# Fitting a helical minibinder to a DUF4440 protein

The surface this binder covered on its target, a DUF4440 domain-containing protein from Actinomycetes, consisted mostly of loops, with acidic side chains among small nonpolar patches. All structures and binding effects described here were computed, not measured.

Target sequence: MSIDIEELLELEHRGWRSLCEGRGGEFYGATTTPEAVMVQADGTVLDHQAVVASLGRARPWTGYEISDARLVPLGEDHVALLYTGRAHREDEPPFEALMCSVWTRAGGPWRLALHQQTVPTGGTAGPGPEGTGSDVQARD

Starting binder, 77 residues: SMERVYRRQVAIIRGLIDRGAPSAYVVYSMNVYFDWFVKKLAERGVPEGEQRRLIALFRGDLARLRRRLDARDRARQ

The two are predicted to dock like this:
Amino acid sequence: MSIDIEELLELEHRGWRSLCEGRGGEFYGATTTPEAVMVQADGTVLDHQAVVASLGRARPWTGYEISDARLVPLGEDHVALLYTGRAHREDEPPFEALMCSVWTRAGGPWRLALHQQTVPTGGTAGPGPEGTGSDVQARD
Amino acid sequence: SMERVYRRQVAIIRGLIDRGAPSAYVVYSMNVYFDWFVKKLAERGVPEGEQRRLIALFRGDLARLRRRLDARDRARQ
């Protein structure tokens, strides 16, 4: 009946832990709806089959953080979970994005129907190319 | 080693270009990766001469990646 943010956060955490353990393809294969779509920060749009394949090959994250979580209700059996996600790998800059995960229980258990990542406008990125000296275009 | 680190980052950015990532995201990633790398060299106490050498190498590779990106963008038109 009511939607509990802690239940959805636990599902989101299980997903992130699966990505840290190299089991993302298995987890999201079982947890996404057949019509699910993921829109990644790099502009890649993946359907269910592509999500499973891509996350099955992904290098594991070494750690992650979920912050500023809130719900946007979409009805009795559907909800958007919004949060700031951060993740890092050894020897890479940390990744940060505003995350939207749309969860549904219309088919019984909670499943992920949509996930979208948006690079925050005030995130970890510095200024454009001038912030690193000459811009990249000026270097040719 | 920090040489392996920057080579990894170059490969990641090349992958973004080759799989069709938006040009603005590729340029953004170049800036984020470069800034992070410069900070990491200082944090790890890399000698200044070696820092200058690695920064110059990474800048060169980023310039080549930018030309690759521009060529991709021309081909898409």

The binder's first two helices faced the target around Asp42, Asp91 to Pro93, and Val119. Each mutant was made from and compared with the working design, the best so far, and only improvements were carried forward.

## 1. R19M+Y25D+D35K

R19M+Y25D+D35K was predicted to destabilize binding severely, and no reliable bound structure emerged. Binder Arg19 had formed a salt bridge with target Asp42, while Tyr25 had rested against target Ala41, Asp42 and Val119. Removing a positive charge and adding a negative one near Asp42 plausibly turned attraction into repulsion.

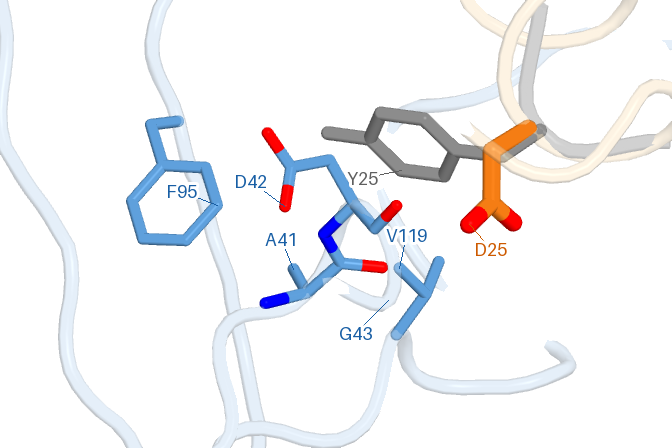
Y25D laid onto the earlier pose, with the old side chain gray, the new one orange, and target residues including Ala41, Asp42 and Val119 blue. In every panel, a dashed line is a polar contact in that particular model; the text counts only contacts that most of the models share.

## 2. I17V+N31S

With I17V+N31S, predicted affinity stayed about flat. Neither binder position touched the target consistently before or after, which may be why smaller side chains were tolerated.

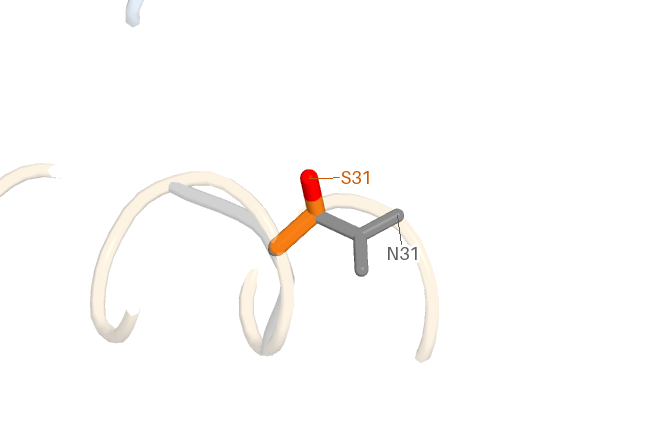
N31S, with the old binder overlaid and no target residue near enough to draw.

## 3. R19K+Y28R

The R19K+Y28R mutant was predicted to bind more tightly and became the working design. On helix 1, Lys19 kept the salt bridge to target Asp42, packed against it and added a hydrogen bond to Thr44. On helix 2, Arg28 touched target Val119 as tyrosine had. Arginine can pack with its hydrocarbon stem while offering charge to an acidic target, so either mutation could have helped.

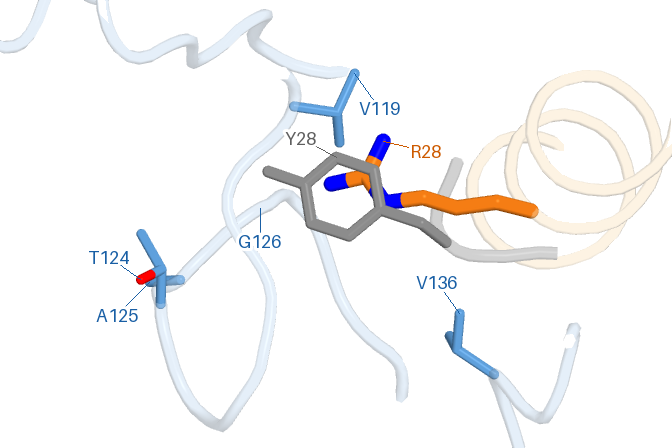
Y28R with target Val119, Thr124 and Ala125.

## 4. L16Q+Y25R

Computed affinity after L16Q+Y25R turned out lower. Gln16 lost leucine's contact with target Asp42, and Arg25 traded tyrosine's broad packing for a salt bridge to that aspartate. The binder shifted, and its Lys19 let go of Asp42 and Thr44. The new charge pair apparently could not repay these losses.

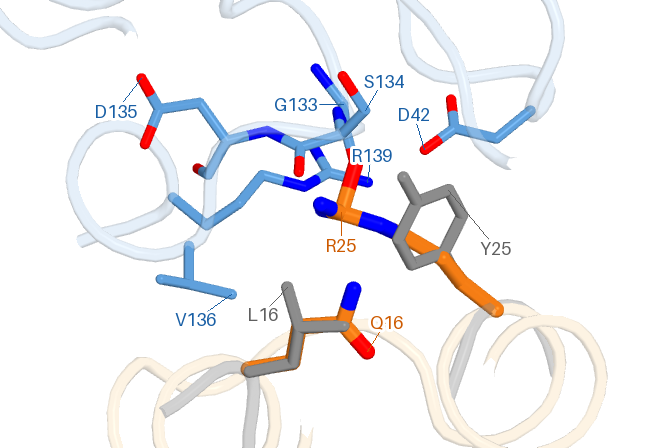
Y25R and L16Q near target Asp42 and Asp135, with the old binder overlaid.

## 5. V5K+Y25D+V27M

V5K+Y25D+V27M lost heavily to the working design in predicted binding, and could not be placed reliably on the target. Binder Val5 had touched target Asp91, whereas Val27 had no regular partner. Both mutants carrying Y25D had now failed alike, implicating an acid beside target Asp42, although that mutation was never tested alone.

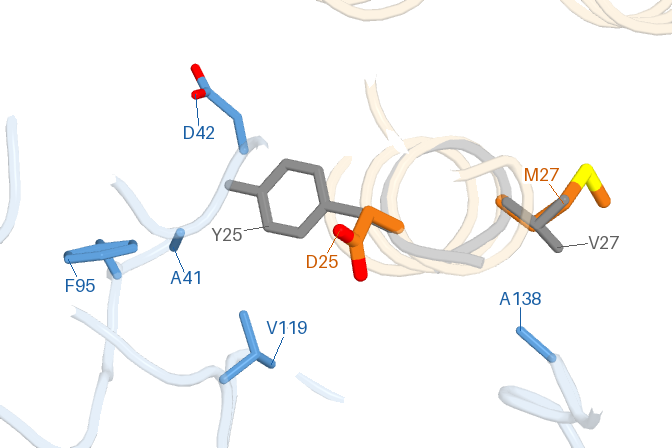
Y25D and V27M laid onto the earlier pose, near target Ala41, Asp42 and Val119.

## 6. R28Y+R72I

R28Y+R72I produced much looser modelled binding. The restored Tyr28 still met target Val119 and also reached Ala125, while binder Lys19 stopped packing against Asp42. Position 72, on helix 3, made no lasting contact. These small changes hardly explain the drop; removing two positive charges may have weakened attraction to the acidic target.

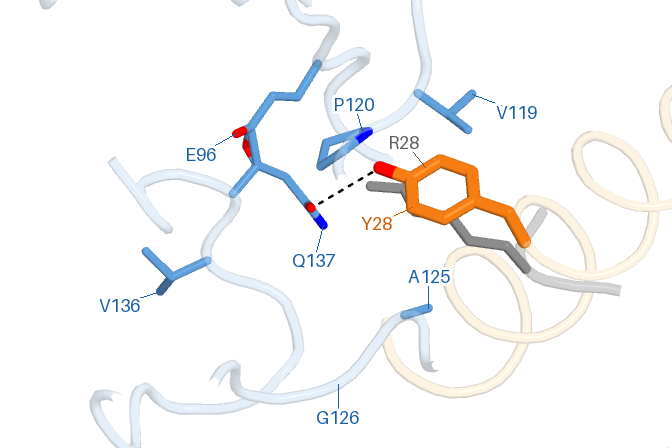
R28Y with target Val119, Pro120 and Ala125.

## 7. R28K+R44L

R28K+R44L was roughly neutral for predicted binding. Lys28 preserved the charge and the contact with target Val119, adding a hydrogen bond to the Pro120 backbone. Leu44 gave up a salt bridge to target Asp91. Either that bridge mattered little or the two effects offset each other.

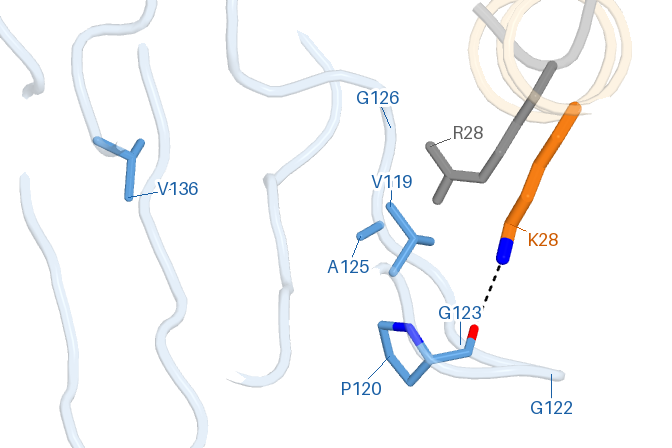
R28K with target Val119 and Pro120.

## 8. K19R+D35S

Predicted affinity held about level with K19R+D35S. Arg19 kept the salt bridge to target Asp42 and reached Gly131 and Thr132 instead of Thr44, while binder position 35 remained without a steady partner. Either basic residue seemed acceptable at position 19 here.

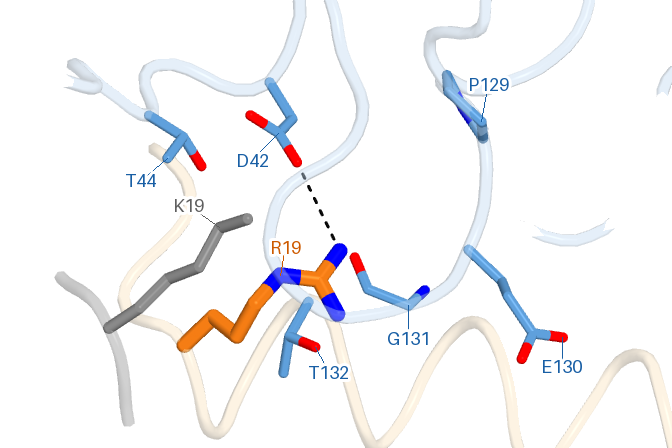
K19R with target Asp42, Thr44, Gly131 and Thr132.

## 9. Q9H+M30I+V32L

The Q9H+M30I+V32L mutant was predicted to bind far more tightly and became the working design. His9 hydrogen-bonded to the target's Asp91 backbone as glutamine had, Leu32 took over valine's contact with target Pro93, and position 30 still had no stable contact. The binder shifted, and the larger leucine may have fitted the proline ring better, but these unchanged partners leave the gain unexplained.

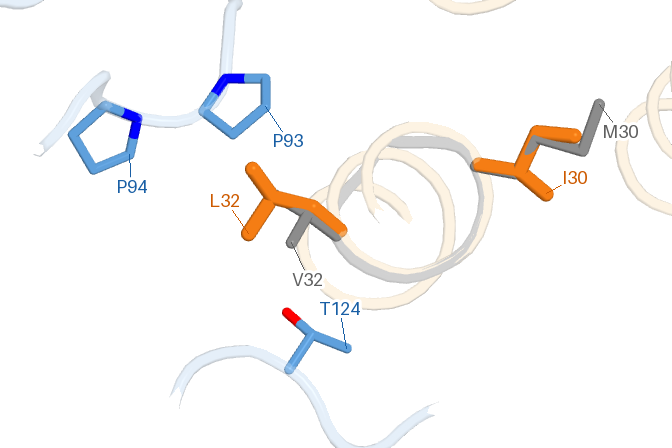
V32L and M30I near target Pro93, Pro94 and Thr124, with the old binder overlaid.

## 10. A21L+R44K

Modelled affinity following A21L+R44K came out lower. Leu21, in the loop after helix 1, pressed against target Asp42, and Lys44 did not keep the bridge to target Asp91. Binder Lys19 also lost its salt bridge, and Tyr25 left target Val119. A bulky nonpolar group beside Asp42 may have disturbed these neighbours.

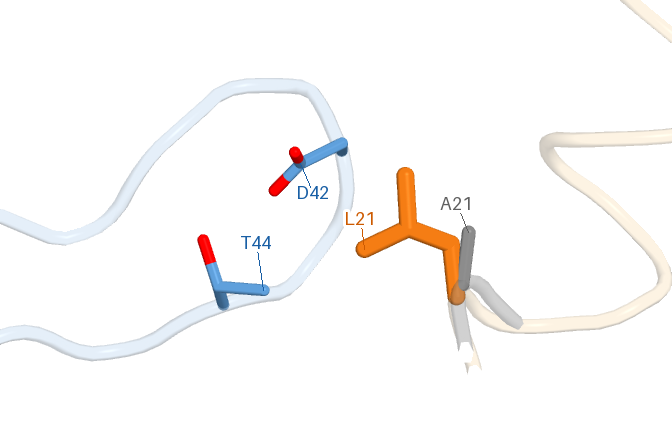
A21L near target Asp42 and Thr44, with the old binder overlaid.

## 11. I12W+R28A

I12W+R28A fell far behind the working design in predicted binding. Binder position 12 left target Glu92 for residues between Gly126 and Thr132, and position 28 left Val119 for Gly123 and Thr124. The new partners lay in the target's glycine-rich tail, whose likely flexibility could make them poor substitutes.

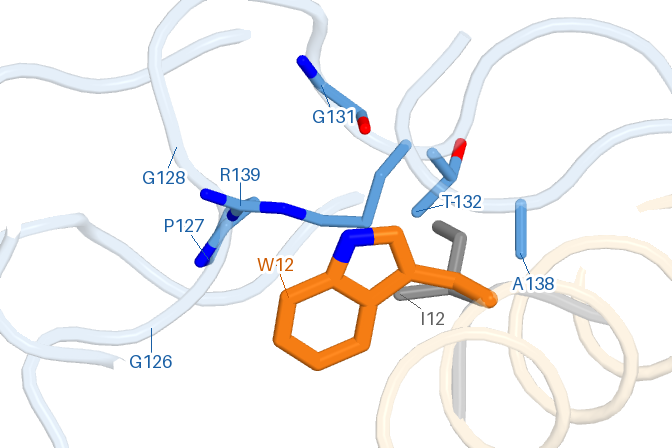
I12W near target Gly126, Pro127, Gly131 and Thr132, with the old binder overlaid.

## 12. R8K+K19Y+V27S

R8K+K19Y+V27S gave much weaker computed binding. Lys8 gained a salt bridge to target Glu92 and a hydrogen bond to the Glu90 backbone, but sat near the like-charged Arg59. Tyr19 lost target Asp42, binder Tyr25 and Arg28 both left Val119, and Ser27 found no partner. Losing the charge at position 19 was a plausible cause.

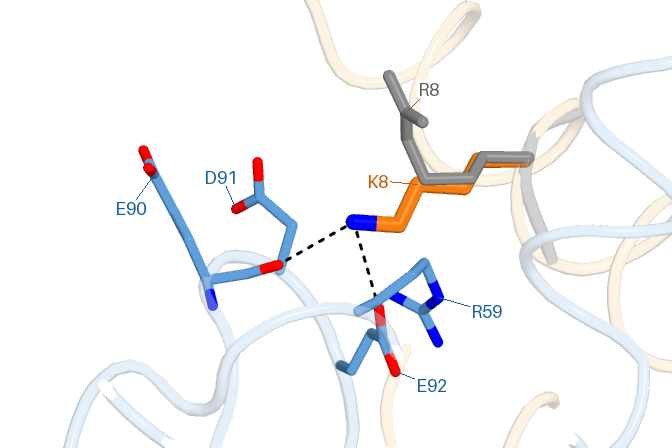
R8K near target Arg59, Glu90 and Glu92, with the old binder overlaid.

## 13. A21L+R28S+R44V

A21L+R28S+R44V was predicted to destabilize binding. Leu21 only grazed the target, Ser28 met target Thr124 instead of Val119, and Val44 could not bridge to Asp91. As in mutant 10, binder Lys19 lost its salt bridge and Tyr25 lost packing, which cast suspicion on the shared A21L, though two arginines were also gone.

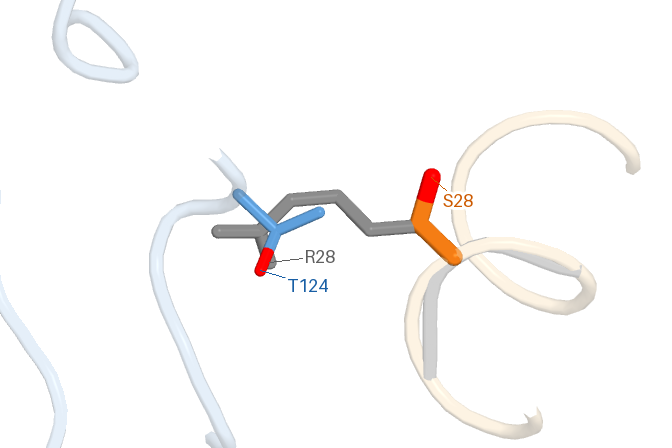
R28S near target Thr124, with the old binder overlaid.

## 14. H9Q+K19R

Predicted affinity went sharply down with H9Q+K19R. Gln9 kept the hydrogen bond to the target's Asp91 backbone, and Arg19 kept the bridge to Asp42 but no longer packed against it. Because K19R had been tolerated in mutant 8, this hinted that His9 mattered, although the background differed and the contacts did not show why.

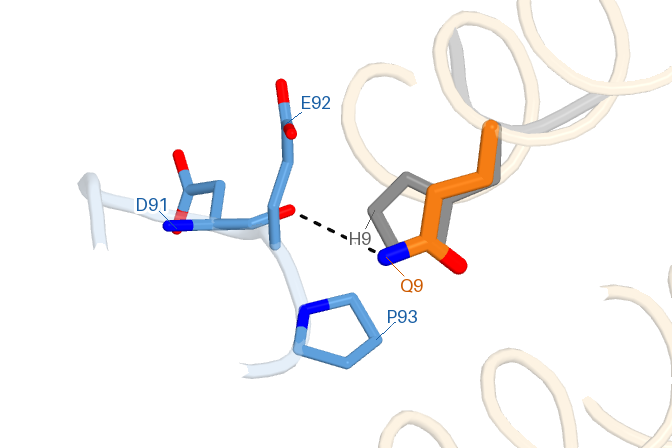
H9Q near target Asp91, Glu92 and Pro93, with the old binder overlaid.

## 15. R8L+A21L+Y33R

The R8L+A21L+Y33R mutant was expected to bind far more loosely. Arg33 stayed on target Pro93 and gained a salt bridge to Glu92, while Leu8 merely brushed Asp91. With Leu21 against target Asp42, the binder again lost the Lys19 bridge and Tyr25's contact with Val119. Gains at one end of the site apparently did not offset damage at the other.

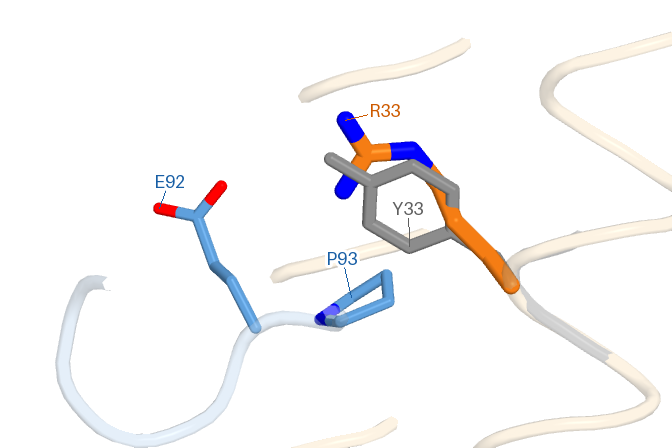
Y33R near target Glu92 and Pro93, with the old binder overlaid.

## 16. I12L+R28E

Computed affinity after I12L+R28E proved much lower. Leu12 scarcely reached target Glu92, where isoleucine had packed, and Glu28 lost target Val119. Reversing a positive charge against an acidic target probably hurt, though the altered branching at position 12 may have contributed.

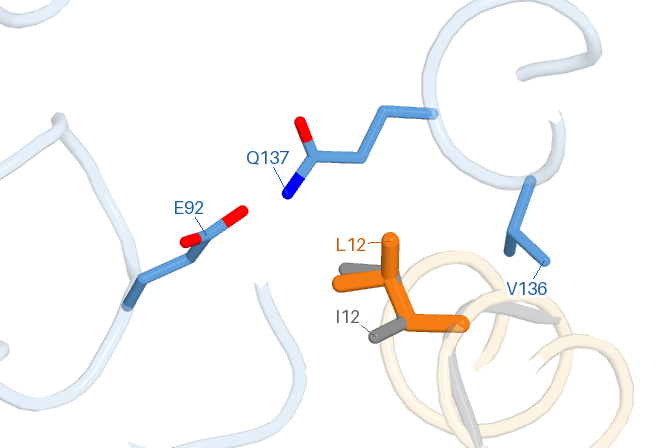
I12L near target Glu92, Val136 and Gln137, with the old binder overlaid.

## 17. P22N+L32F

P22N+L32F roughly tied with the working design on predicted binding. Asn22 replaced proline's packing against target Asp42 and Gly43 with a backbone-to-backbone hydrogen bond to Asp42. Phe32 kept target Pro93 and reached the tail, while binder Arg28 left Val119. The larger ring's extra reach brought no evident net benefit.

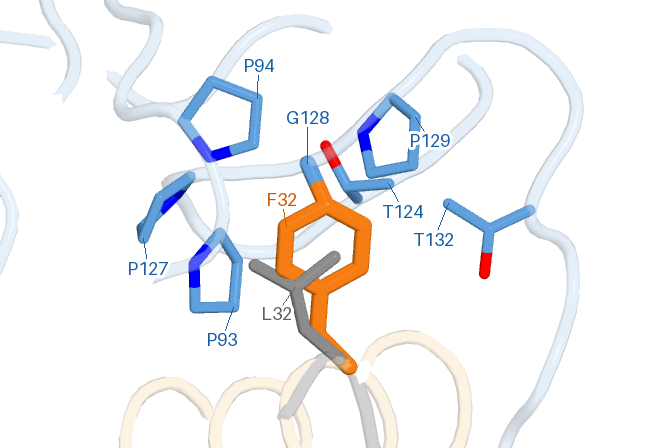
L32F near target Pro93, Thr124, Pro127 and Gly128, with the old binder overlaid.

## What this target wants from a binder

The best design was mutant 9, which carried Q9H+R19K+Y28R+M30I+V32L relative to the start. It had a confidently modelled interface and far better predicted binding than the starting binder.

Final sequence: SMERVYRRHVAIIRGLIDKGAPSAYVVRSINLYFDWFVKKLAERGVPEGEQRRLIALFRGDLARLRRRLDARDRARQ

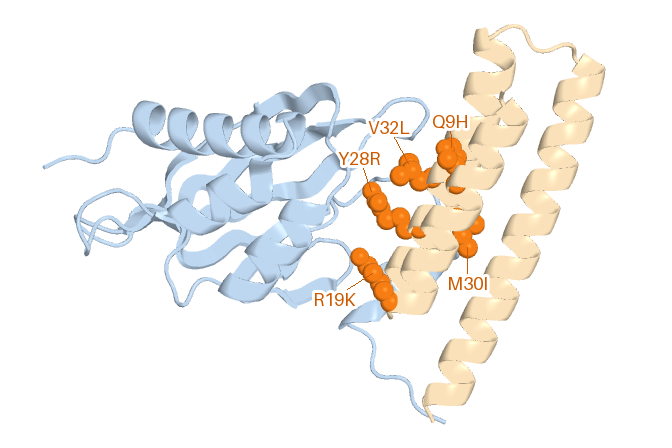
The final complex, with the target pale blue, the binder pale orange and side chains that differ from the start as orange spheres.

Because mutations always came in groups, preferences at single positions remain inferences. Around target Asp42, the predictions favored a basic residue at binder position 19, a small one at 21, and Tyr25 spanning Ala41, Asp42 and Val119. Beside Val119, they favored a long, positive side chain at 28.

Along target Asp91 to Pro93, they favored a binder combining His9 with leucine, or perhaps phenylalanine, at 32, supported by packing from Val5, Ile12, Tyr33 and Trp36. Binder Arg44 bridged to Asp91 but was not clearly essential.

The predictions disfavored charge at 25, bulk at 21, loss of positive charge at 19 or 28, and trading established contacts for ones on the target's tail.